The target was the autoproteolytic subunit of the bacterial translesion error-prone DNA polymerase V.

Target sequence: MKFFIPSDNPLIQPLPLFNDKVRAGFPSPAQDYIEQTLDLNELCITHPASTYFVRADGYSMINAGIHPGDILVVDRSLEAVHQDIVIAAIDGEFTVKLLSLHPTIQLQPMNEEFLPIDITAEDDLILFGVVTFVIHKTRTR

Starting minibinder sequence: SDYGASARAQRLFRALMRIMRANGVSAKENQDQTFDIFMAGLKYAETHTDAEVIAYMERLVRQ

Predicted structure:
């Protein structure tokens, strides 16, 4: 699994985002050629200097919608809070877990087959950022 | 495993932890430095052996 960083000079690429809900007073479909636009770099990369990408490999976060092969967008500028999904290192091992700060500090899996990791003052917990997006490729080829 | 870092990345991270401890640098208290050195090490690893990467990371810790 590799860590990736954003491009130094990302392409500005706004693309159409279609709204499938129509409110009263919107123009008819024949007149509605204006859509919102979306640039995925702008959506996913708020702080480029503190953002990186990680390809997930493992099953411990399946109930959070993270599958092996998914790309995680991680922002190191965010202060991790209770219930954030974090990239962390504990005892020299990288992990993706739910951060639980109450009642005690734990790194919790989102999978019944895995056990929580209790964090004590003696542990060397290093937080490598908060996971803000999961990019799941649906096509296998 | 519960996280998708490669076996090589895990070995290099453990080596960095040993290097930092040997040089009296707390990784926990210097998380940004730890991350920056590790990412530089992973980039260097694309074209170098583990031994070369470990020596490189040690030079960065000692700066």
């Amino acid at each position: 699994m590799k860590f990736f960083i954003p491009s130094d000079n990302p392409l500005i690429q706004p693309l159409p985002l279609f709204n499938d809900k129509v409110r009263a007073g919107f123009p008819s479909p024949a007149q509605d050629y204006i859509e919102q636009t979306l640039d995925l770099n702008e959506l996913c990369i708020t702080h480029p200097a503190s953002t990186y990408f990680v390809r997930a490999d493992g099953y411990s976060m399946i109930n959070a919608g993270i599958h092996p092969g998914d790309i995680l967008v991680v922002d190191r500028s965010l202060e991790a809070v209770h219930q954030d999904i974090v990239i962390a290192a504990i005892d020299g091992e990288f992990t993706v877990k739910l951060l639980s700060l109450h009642p005690t500090i734990q790194l919790q899996p989102m999978n019944e087959e895995f056990l929580p990791i209790d964090i004590t003052a003696e542990d060397d917990l290093i937080l490598f950022g908060v996971v803000t997006f999961v990019i799941h490729k649906t096509r296998t080829r | 495993s519960d996280y998708g870092a490669s076996a090589r990345a895990q070995r290099l991270f453990r080596a960095l932890m040993r290097i930092m401890r040997a040089n009296g640098v707390s990784a926990k208290e210097n998380q940004d430095q730890t991350f920056d050195i590790f990412m530089a090490g992973l980039k260097y690893a694309e074209t170098h052996t583990d031994a070369e990467v470990i020596a490189y990371m040690e030079r960065l810790v000692r700066q």

All structures and effects on binding described here were computed by a structure prediction model, and are plausible estimates rather than measurements.

## Round 1: A5M

Binder A5, in the N-terminal loop, rested against target F94. When A5M was introduced, predicted affinity held, and the starting sequence remained the working design. The methionine met the same ring, while binder F35 gained contact with target F3. The longer side chain apparently added little in this setting.

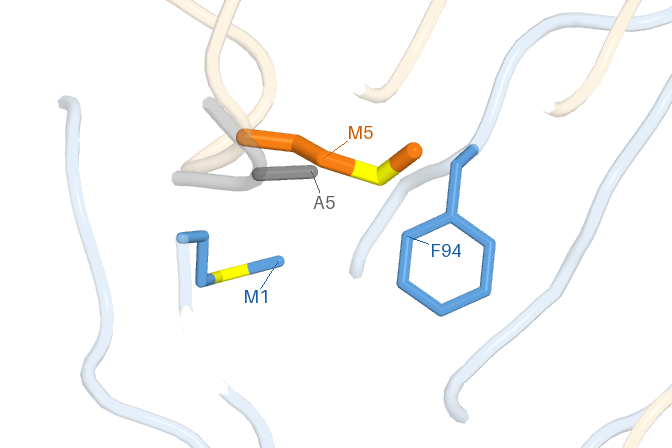
A5M beside target M1 and F94, with the old side chain in gray, the new one in orange and target residues in blue. Dashes in these pictures mark polar contacts in a single prediction; the discussion ignores those that don't recur across predictions.

## Round 2: F13M+D32Q

Binder F13, in helix 1, lay against target A89, G92, F94 and F128, and D32, in helix 2, formed a salt bridge with target R76. F13M+D32Q was predicted to bind much like the working design and was not kept. M13 retained all those partners except A89, and Q32 hydrogen-bonded to R76, suggesting that each preserved the essential chemistry of its site.

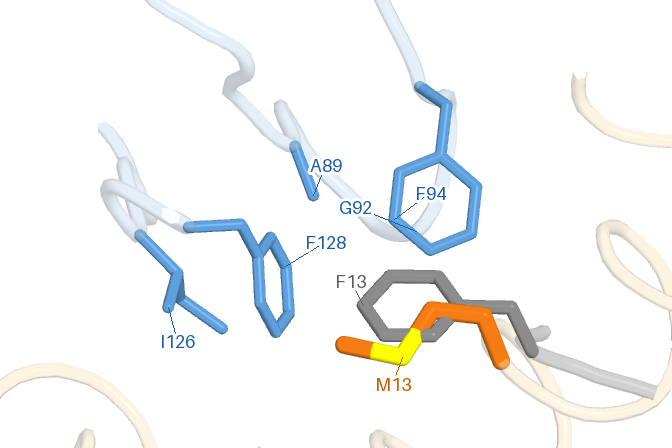
F13M among target A89, G92, F94, I126 and F128.

## Round 3: A9E

Binder A9, in helix 1, only grazed target F94. The A9E variant was expected to be about as able to bind, and was set aside. The glutamate lay against target F3, and binder D2 gained a hydrogen bond to target S60, but neither contact brought an evident advantage.

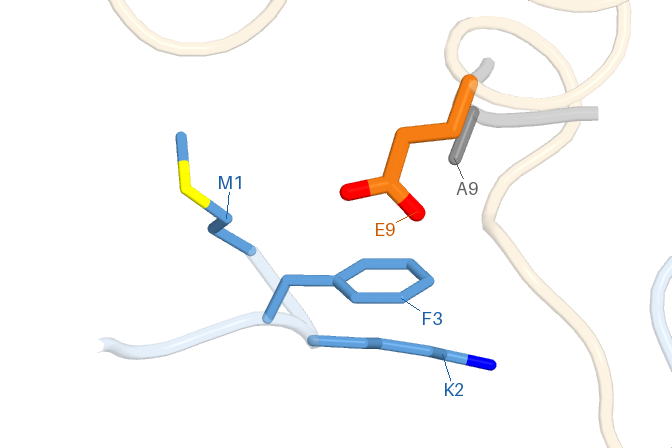
A9E near target M1, K2 and F3.

## Round 4: F35D

Binder F35, in helix 2, nestled against target Y52, R76 and F128. The model indicated that F35D greatly weakened the interface, and the mutation was rejected. The binder could no longer be placed reliably. A short, charged side chain probably could not replace a ring among aromatic neighbours, even with an arginine nearby.

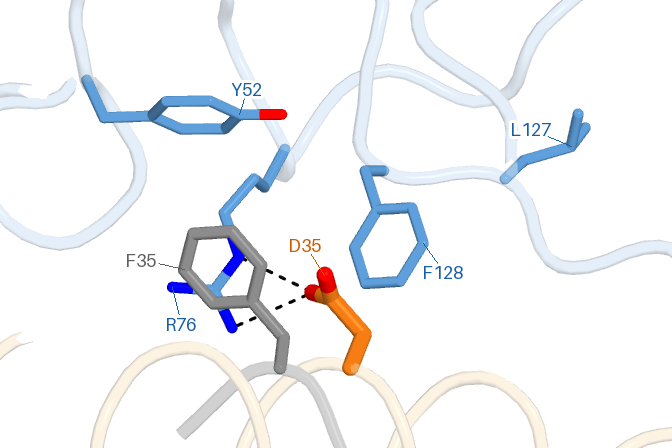
F35D with target Y52, R76, L127 and F128.

## Round 5: S1A+D2N

At the binder's N-terminus, S1 brushed target D57, G58 and Y59, while D2 formed a salt bridge with target K97. S1A+D2N did not appreciably alter predicted binding and was not retained. A1 now lay lightly against target F3, F4 and I5, and N2 met target F4. This change of partners suggested a loosely anchored tip.

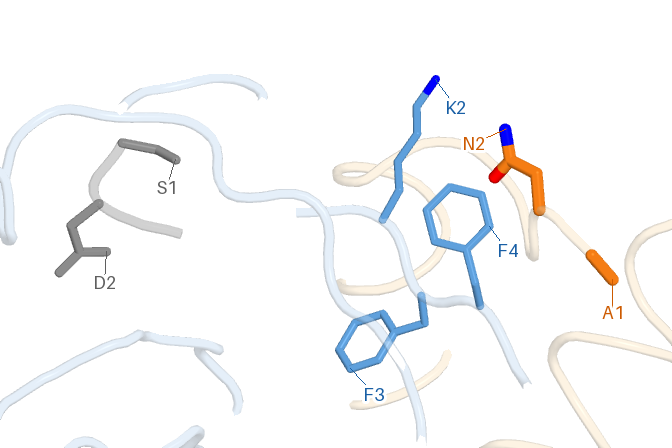
S1A+D2N near target K2, F3 and F4, with the old binder laid onto the new pose.

## Round 6: S1R

Binder S1, at the fringe of target loop residues D57 to Y59, was next changed alone. With S1R in place, computed affinity stayed level, and the working design stood. The arginine made only glancing contact with target G58, Y59 and F114, so its charge apparently found no firm partner.

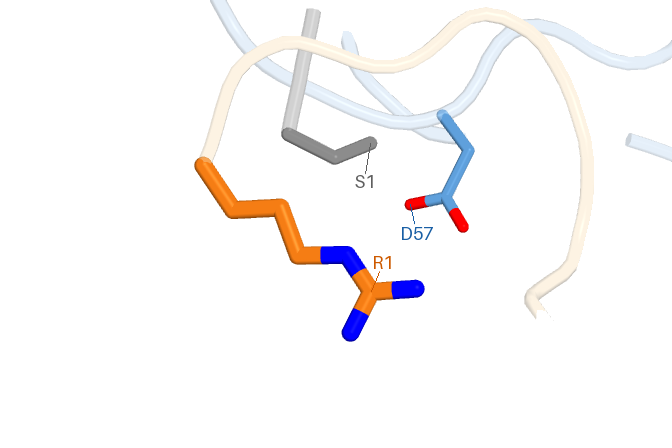
S1R beside target D57.

## Round 7: F13V+Q31M

Binder F13 occupied the patch around target F94 and F128, while Q31, in helix 2, touched target I126 and hydrogen-bonded to the backbone of target L127. F13V+Q31M was predicted to bind more loosely and was discarded. No dependable pose emerged. Valine may have been too short for a site that had accepted methionine, or the loss of the glutamine amide may have mattered; the two effects were not separated.

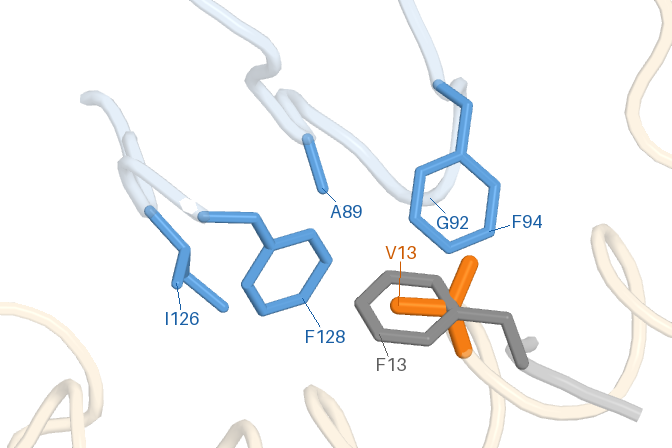
F13V among target A89, G92, F94, I126 and F128.

## Round 8: Q10N

Binder Q10, in helix 1, contacted target E93 and F94 and hydrogen-bonded to the F94 backbone. The Q10N variant was modelled as similarly able to bind and was not adopted. The shorter amide bonded to E93 instead, which binder Y3 now also touched. One polar contact seemingly stood in for another.

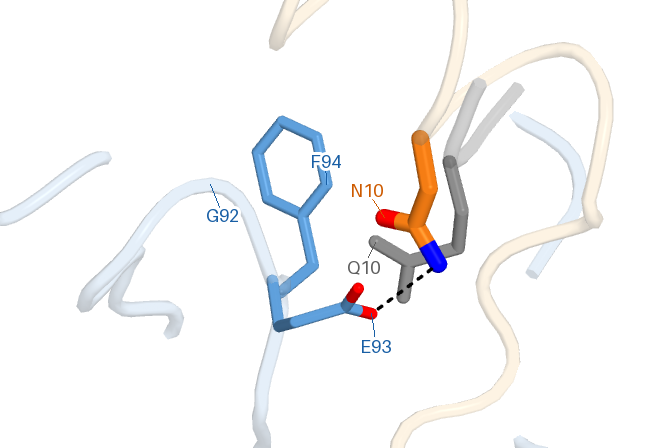
Q10N beside target G92, E93 and F94.

## Round 9: D2R

Binder D2 was paired with target K97, and D2R reversed its charge. According to the model, the interface stayed about as strong, so the working design was unchanged. R2 had no stable partner, the pose shifted, and binder A5 left target F94. As in round 5, the salt bridge appeared dispensable in this background.

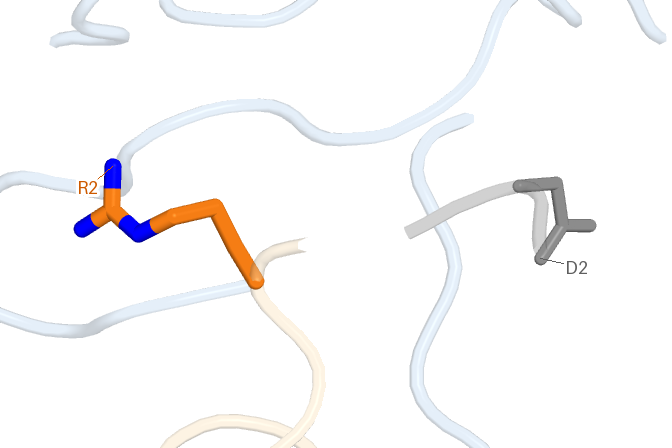
D2R, with the old binder laid onto the new pose and no target residue close enough to draw.

## Round 10: R14P+L42E

Binder R14, in helix 1, formed a salt bridge with target E93, and L42, in helix 2, leaned on target F3. R14P+L42E sharply reduced predicted binding and was rejected. The model found no convincing arrangement of the complex. Proline could have disrupted the helix, and glutamate put a charge at a hydrophobic contact, so either might have been responsible.

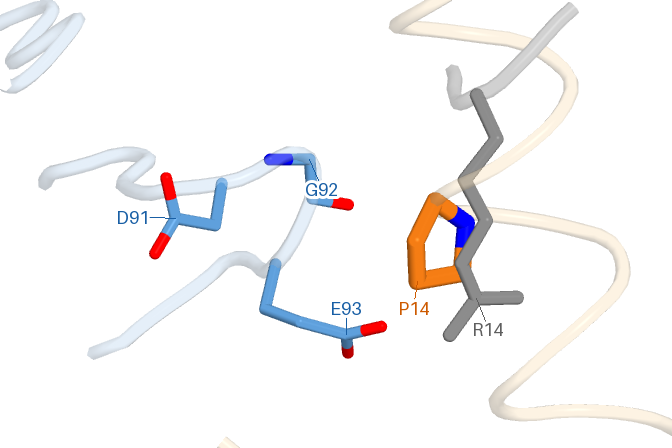
R14P near target D91, G92 and E93, with the variant laid onto the earlier design's pose.

## Round 11: R14K+D36A

Binder R14 was paired with target E93, whereas D36, in helix 2, only skirted target R76. When R14K+D36A was introduced, predicted affinity was essentially unchanged, and neither mutation was kept. K14 preserved the salt bridge and lay against target G92 and E93, while A36 had no lasting contact. Binder Q10 lost its bond to the target F94 backbone. Lysine seemed an adequate substitute for arginine.

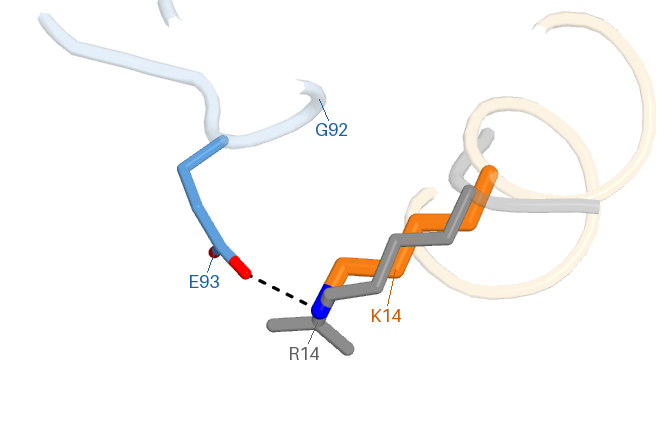
R14K beside target G92 and E93.

## Round 12: G4V

Binder G4, in the loop, shared a backbone hydrogen bond with target D57. G4V was practically indistinguishable from the working design in predicted binding and was not carried forward. Valine lost that bond but reached target I87, F94 and V96, so added hydrophobic contact may have offset the loss.

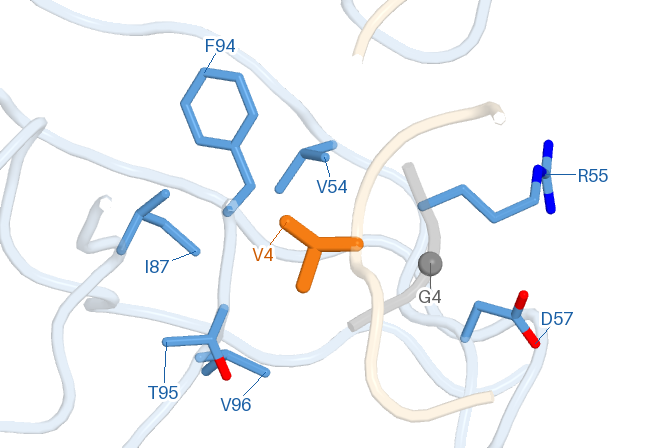
G4V with target D57, I87, F94 and V96 among its neighbours.

## Round 13: Y3L+M17L

Binder Y3 lay along target strand residues F94, T95 and V96, and M17, in helix 1, touched target I126. The Y3L+M17L variant was predicted to be far better able to bind and became the working design.

L3 kept the tyrosine's partners and added target V54 and I87, whereas L17 only skimmed target G92 and I126. Binder D2 gained hydrogen bonds to target S60 and the backbones of D57 and V96, while binder A5 and Q10 lost contact with target F94. Leucine plausibly fitted this hydrophobic patch better than the larger, more polar tyrosine and let the loop settle, although neither mutation was tested alone.

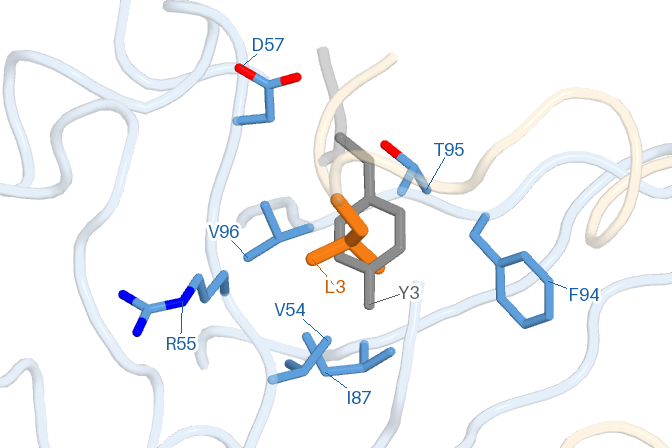
Y3L with target residues including V54, I87, F94, T95 and V96.

## Round 14: A5M+D36L

In the new working design, binder A5 had no persistent partner, and D36 formed a salt bridge with target R76. The model indicated that A5M+D36L strengthened the interface, and both mutations were carried forward. M5 rested against target M1 and F94, while L36 scarcely reached R76. Since A5M had been neutral in round 1, the altered loop may have given methionine a more useful place, though D36L could also have contributed.

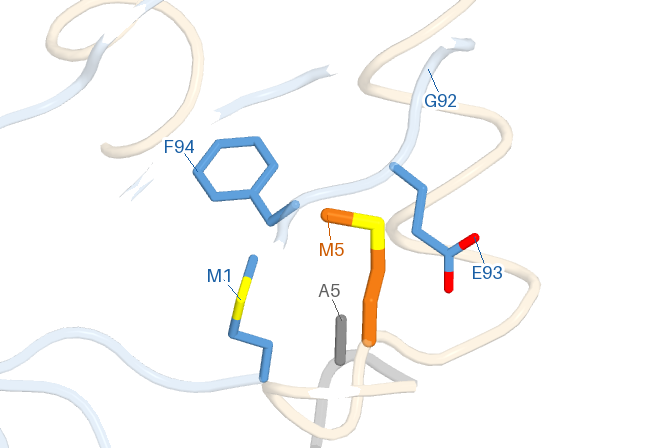
A5M with target M1, G92, E93 and F94.

## Round 15: L3T+D32E

Binder L3 contacted target M1, V54, I87, F94 and T95, and D32 was paired with target R76. L3T+D32E greatly reduced predicted binding and was rejected. T3 retained only F94 and T95, whereas E32 kept the salt bridge. Lost hydrophobic contact at position 3 was therefore the likelier cause, although a cost from the longer acid could not be excluded.

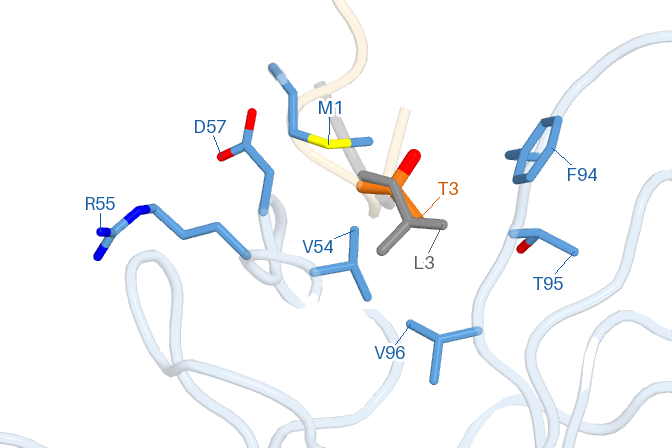
L3T with target residues including M1, V54, F94 and T95.

## Round 16: S1R+R14Y

Binder S1 lightly touched target D57 and G58, and R14 now hydrogen-bonded to the backbone of target D91. When S1R+R14Y was introduced, predicted affinity fell, and the pair was dropped. R1 formed a salt bridge with D57, while Y14 gave up D91, met target G92 and hydrogen-bonded to target E93. These contacts did not readily explain the decline. The earlier tolerance of S1R and R14K hinted that position 14 preferred a flexible, positive side chain.

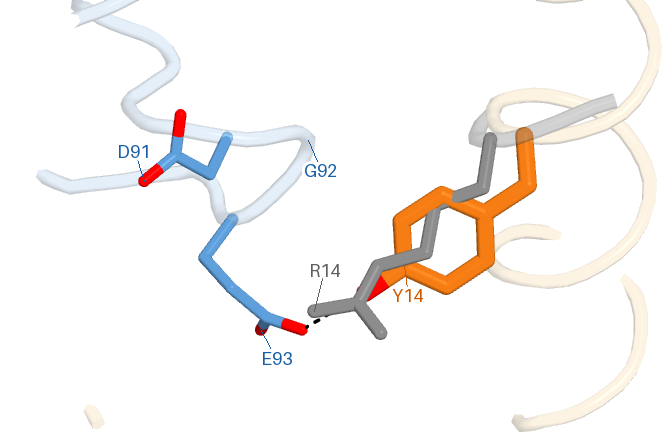
R14Y beside target D91, G92 and E93.

## Round 17: A9E

Binder A9 had no consistent contact with the target in this working design. A9E was predicted to bind more tightly and was retained. The glutamate lay against target M1 and hydrogen-bonded to its backbone. Binder M5 also gained contact with target E93, while binder F38 lost target F3. The same mutation had been neutral in round 3, suggesting that the intervening changes had brought the target's N-terminus within useful reach.

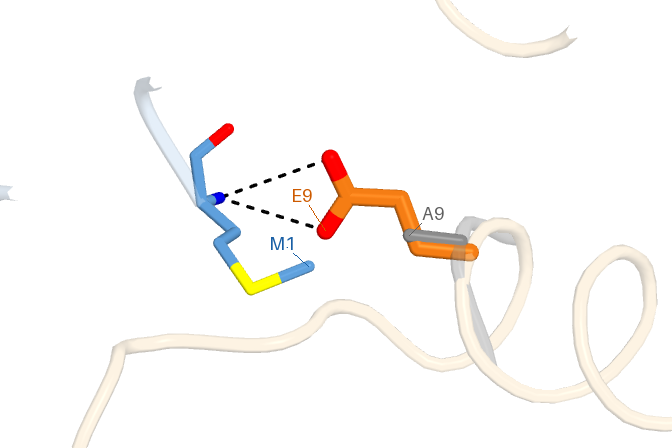
A9E beside target M1.

## Round 18: G4Y+Q31K

Binder G4 now shared a backbone hydrogen bond with target M1, and Q31 contacted target I126 and L127, bonding to the latter's backbone. The G4Y+Q31K variant was expected to be less able to bind and was not kept. Y4 preserved the M1 bond, added one to the backbone of target R55, and rested against R55 and D57. However, K31 lost the L127 bond and only brushed that strand, and binder L3 and M5 lost target T95 and E93, respectively. Either the missing glutamine or a crowded loop might have outweighed the gains.

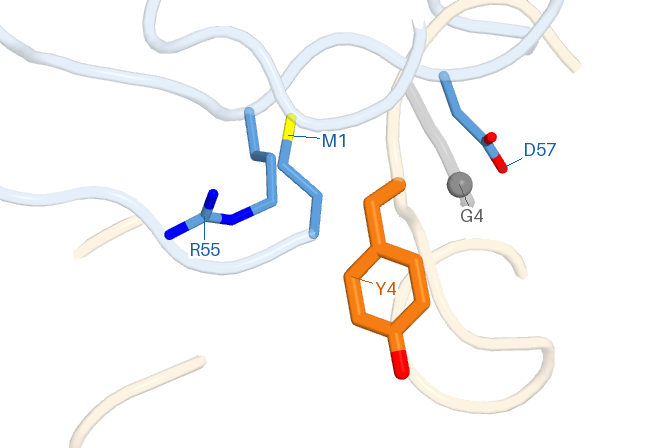
G4Y with target M1, R55 and D57.

## The final design

The best design overall came from round 17. It carried Y3L+A5M+A9E+M17L+D36L and was predicted to bind far better than the starting design, with a confidently modelled interface.

Final sequence: SDLGMSAREQRLFRALLRIMRANGVSAKENQDQTFLIFMAGLKYAETHTDAEVIAYMERLVRQ

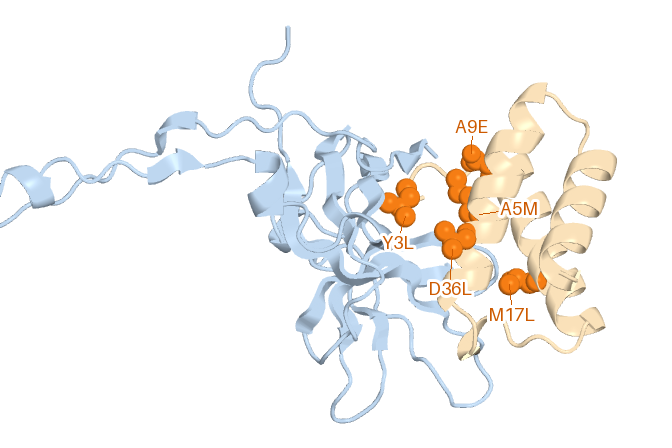
The final complex, with the target in pale blue, the binder in pale orange and the side chains that differ from the start as orange spheres.

## What the target favored

The predictions favored hydrophobic side chains against the target's strands. Leucine at binder position 3 reached target V54, I87 and F94, binder F13 covered target A89, F94 and F128, and binder F35 met target Y52, R76 and F128. Binder M39 and L42 extended this surface to target F3. In designs already carrying Y3L+M17L, methionine at position 5 and then glutamate at position 9 engaged target M1, though neither had helped the starting design.

Around this core, the favored design kept a glutamine at position 31 for the target L127 backbone, a partner for target R76 at position 32, and a positive residue at position 14. Positions 1, 2, 4 and 10 tolerated the changes tried in the starting background.

The clearest change to avoid was an acid at position 35. On evidence from paired mutations only, the predictions also cautioned against short, branched residues at positions 3 and 13, tyrosine at 4, proline or tyrosine at 14, replacement of Q31, and a negative charge at 42.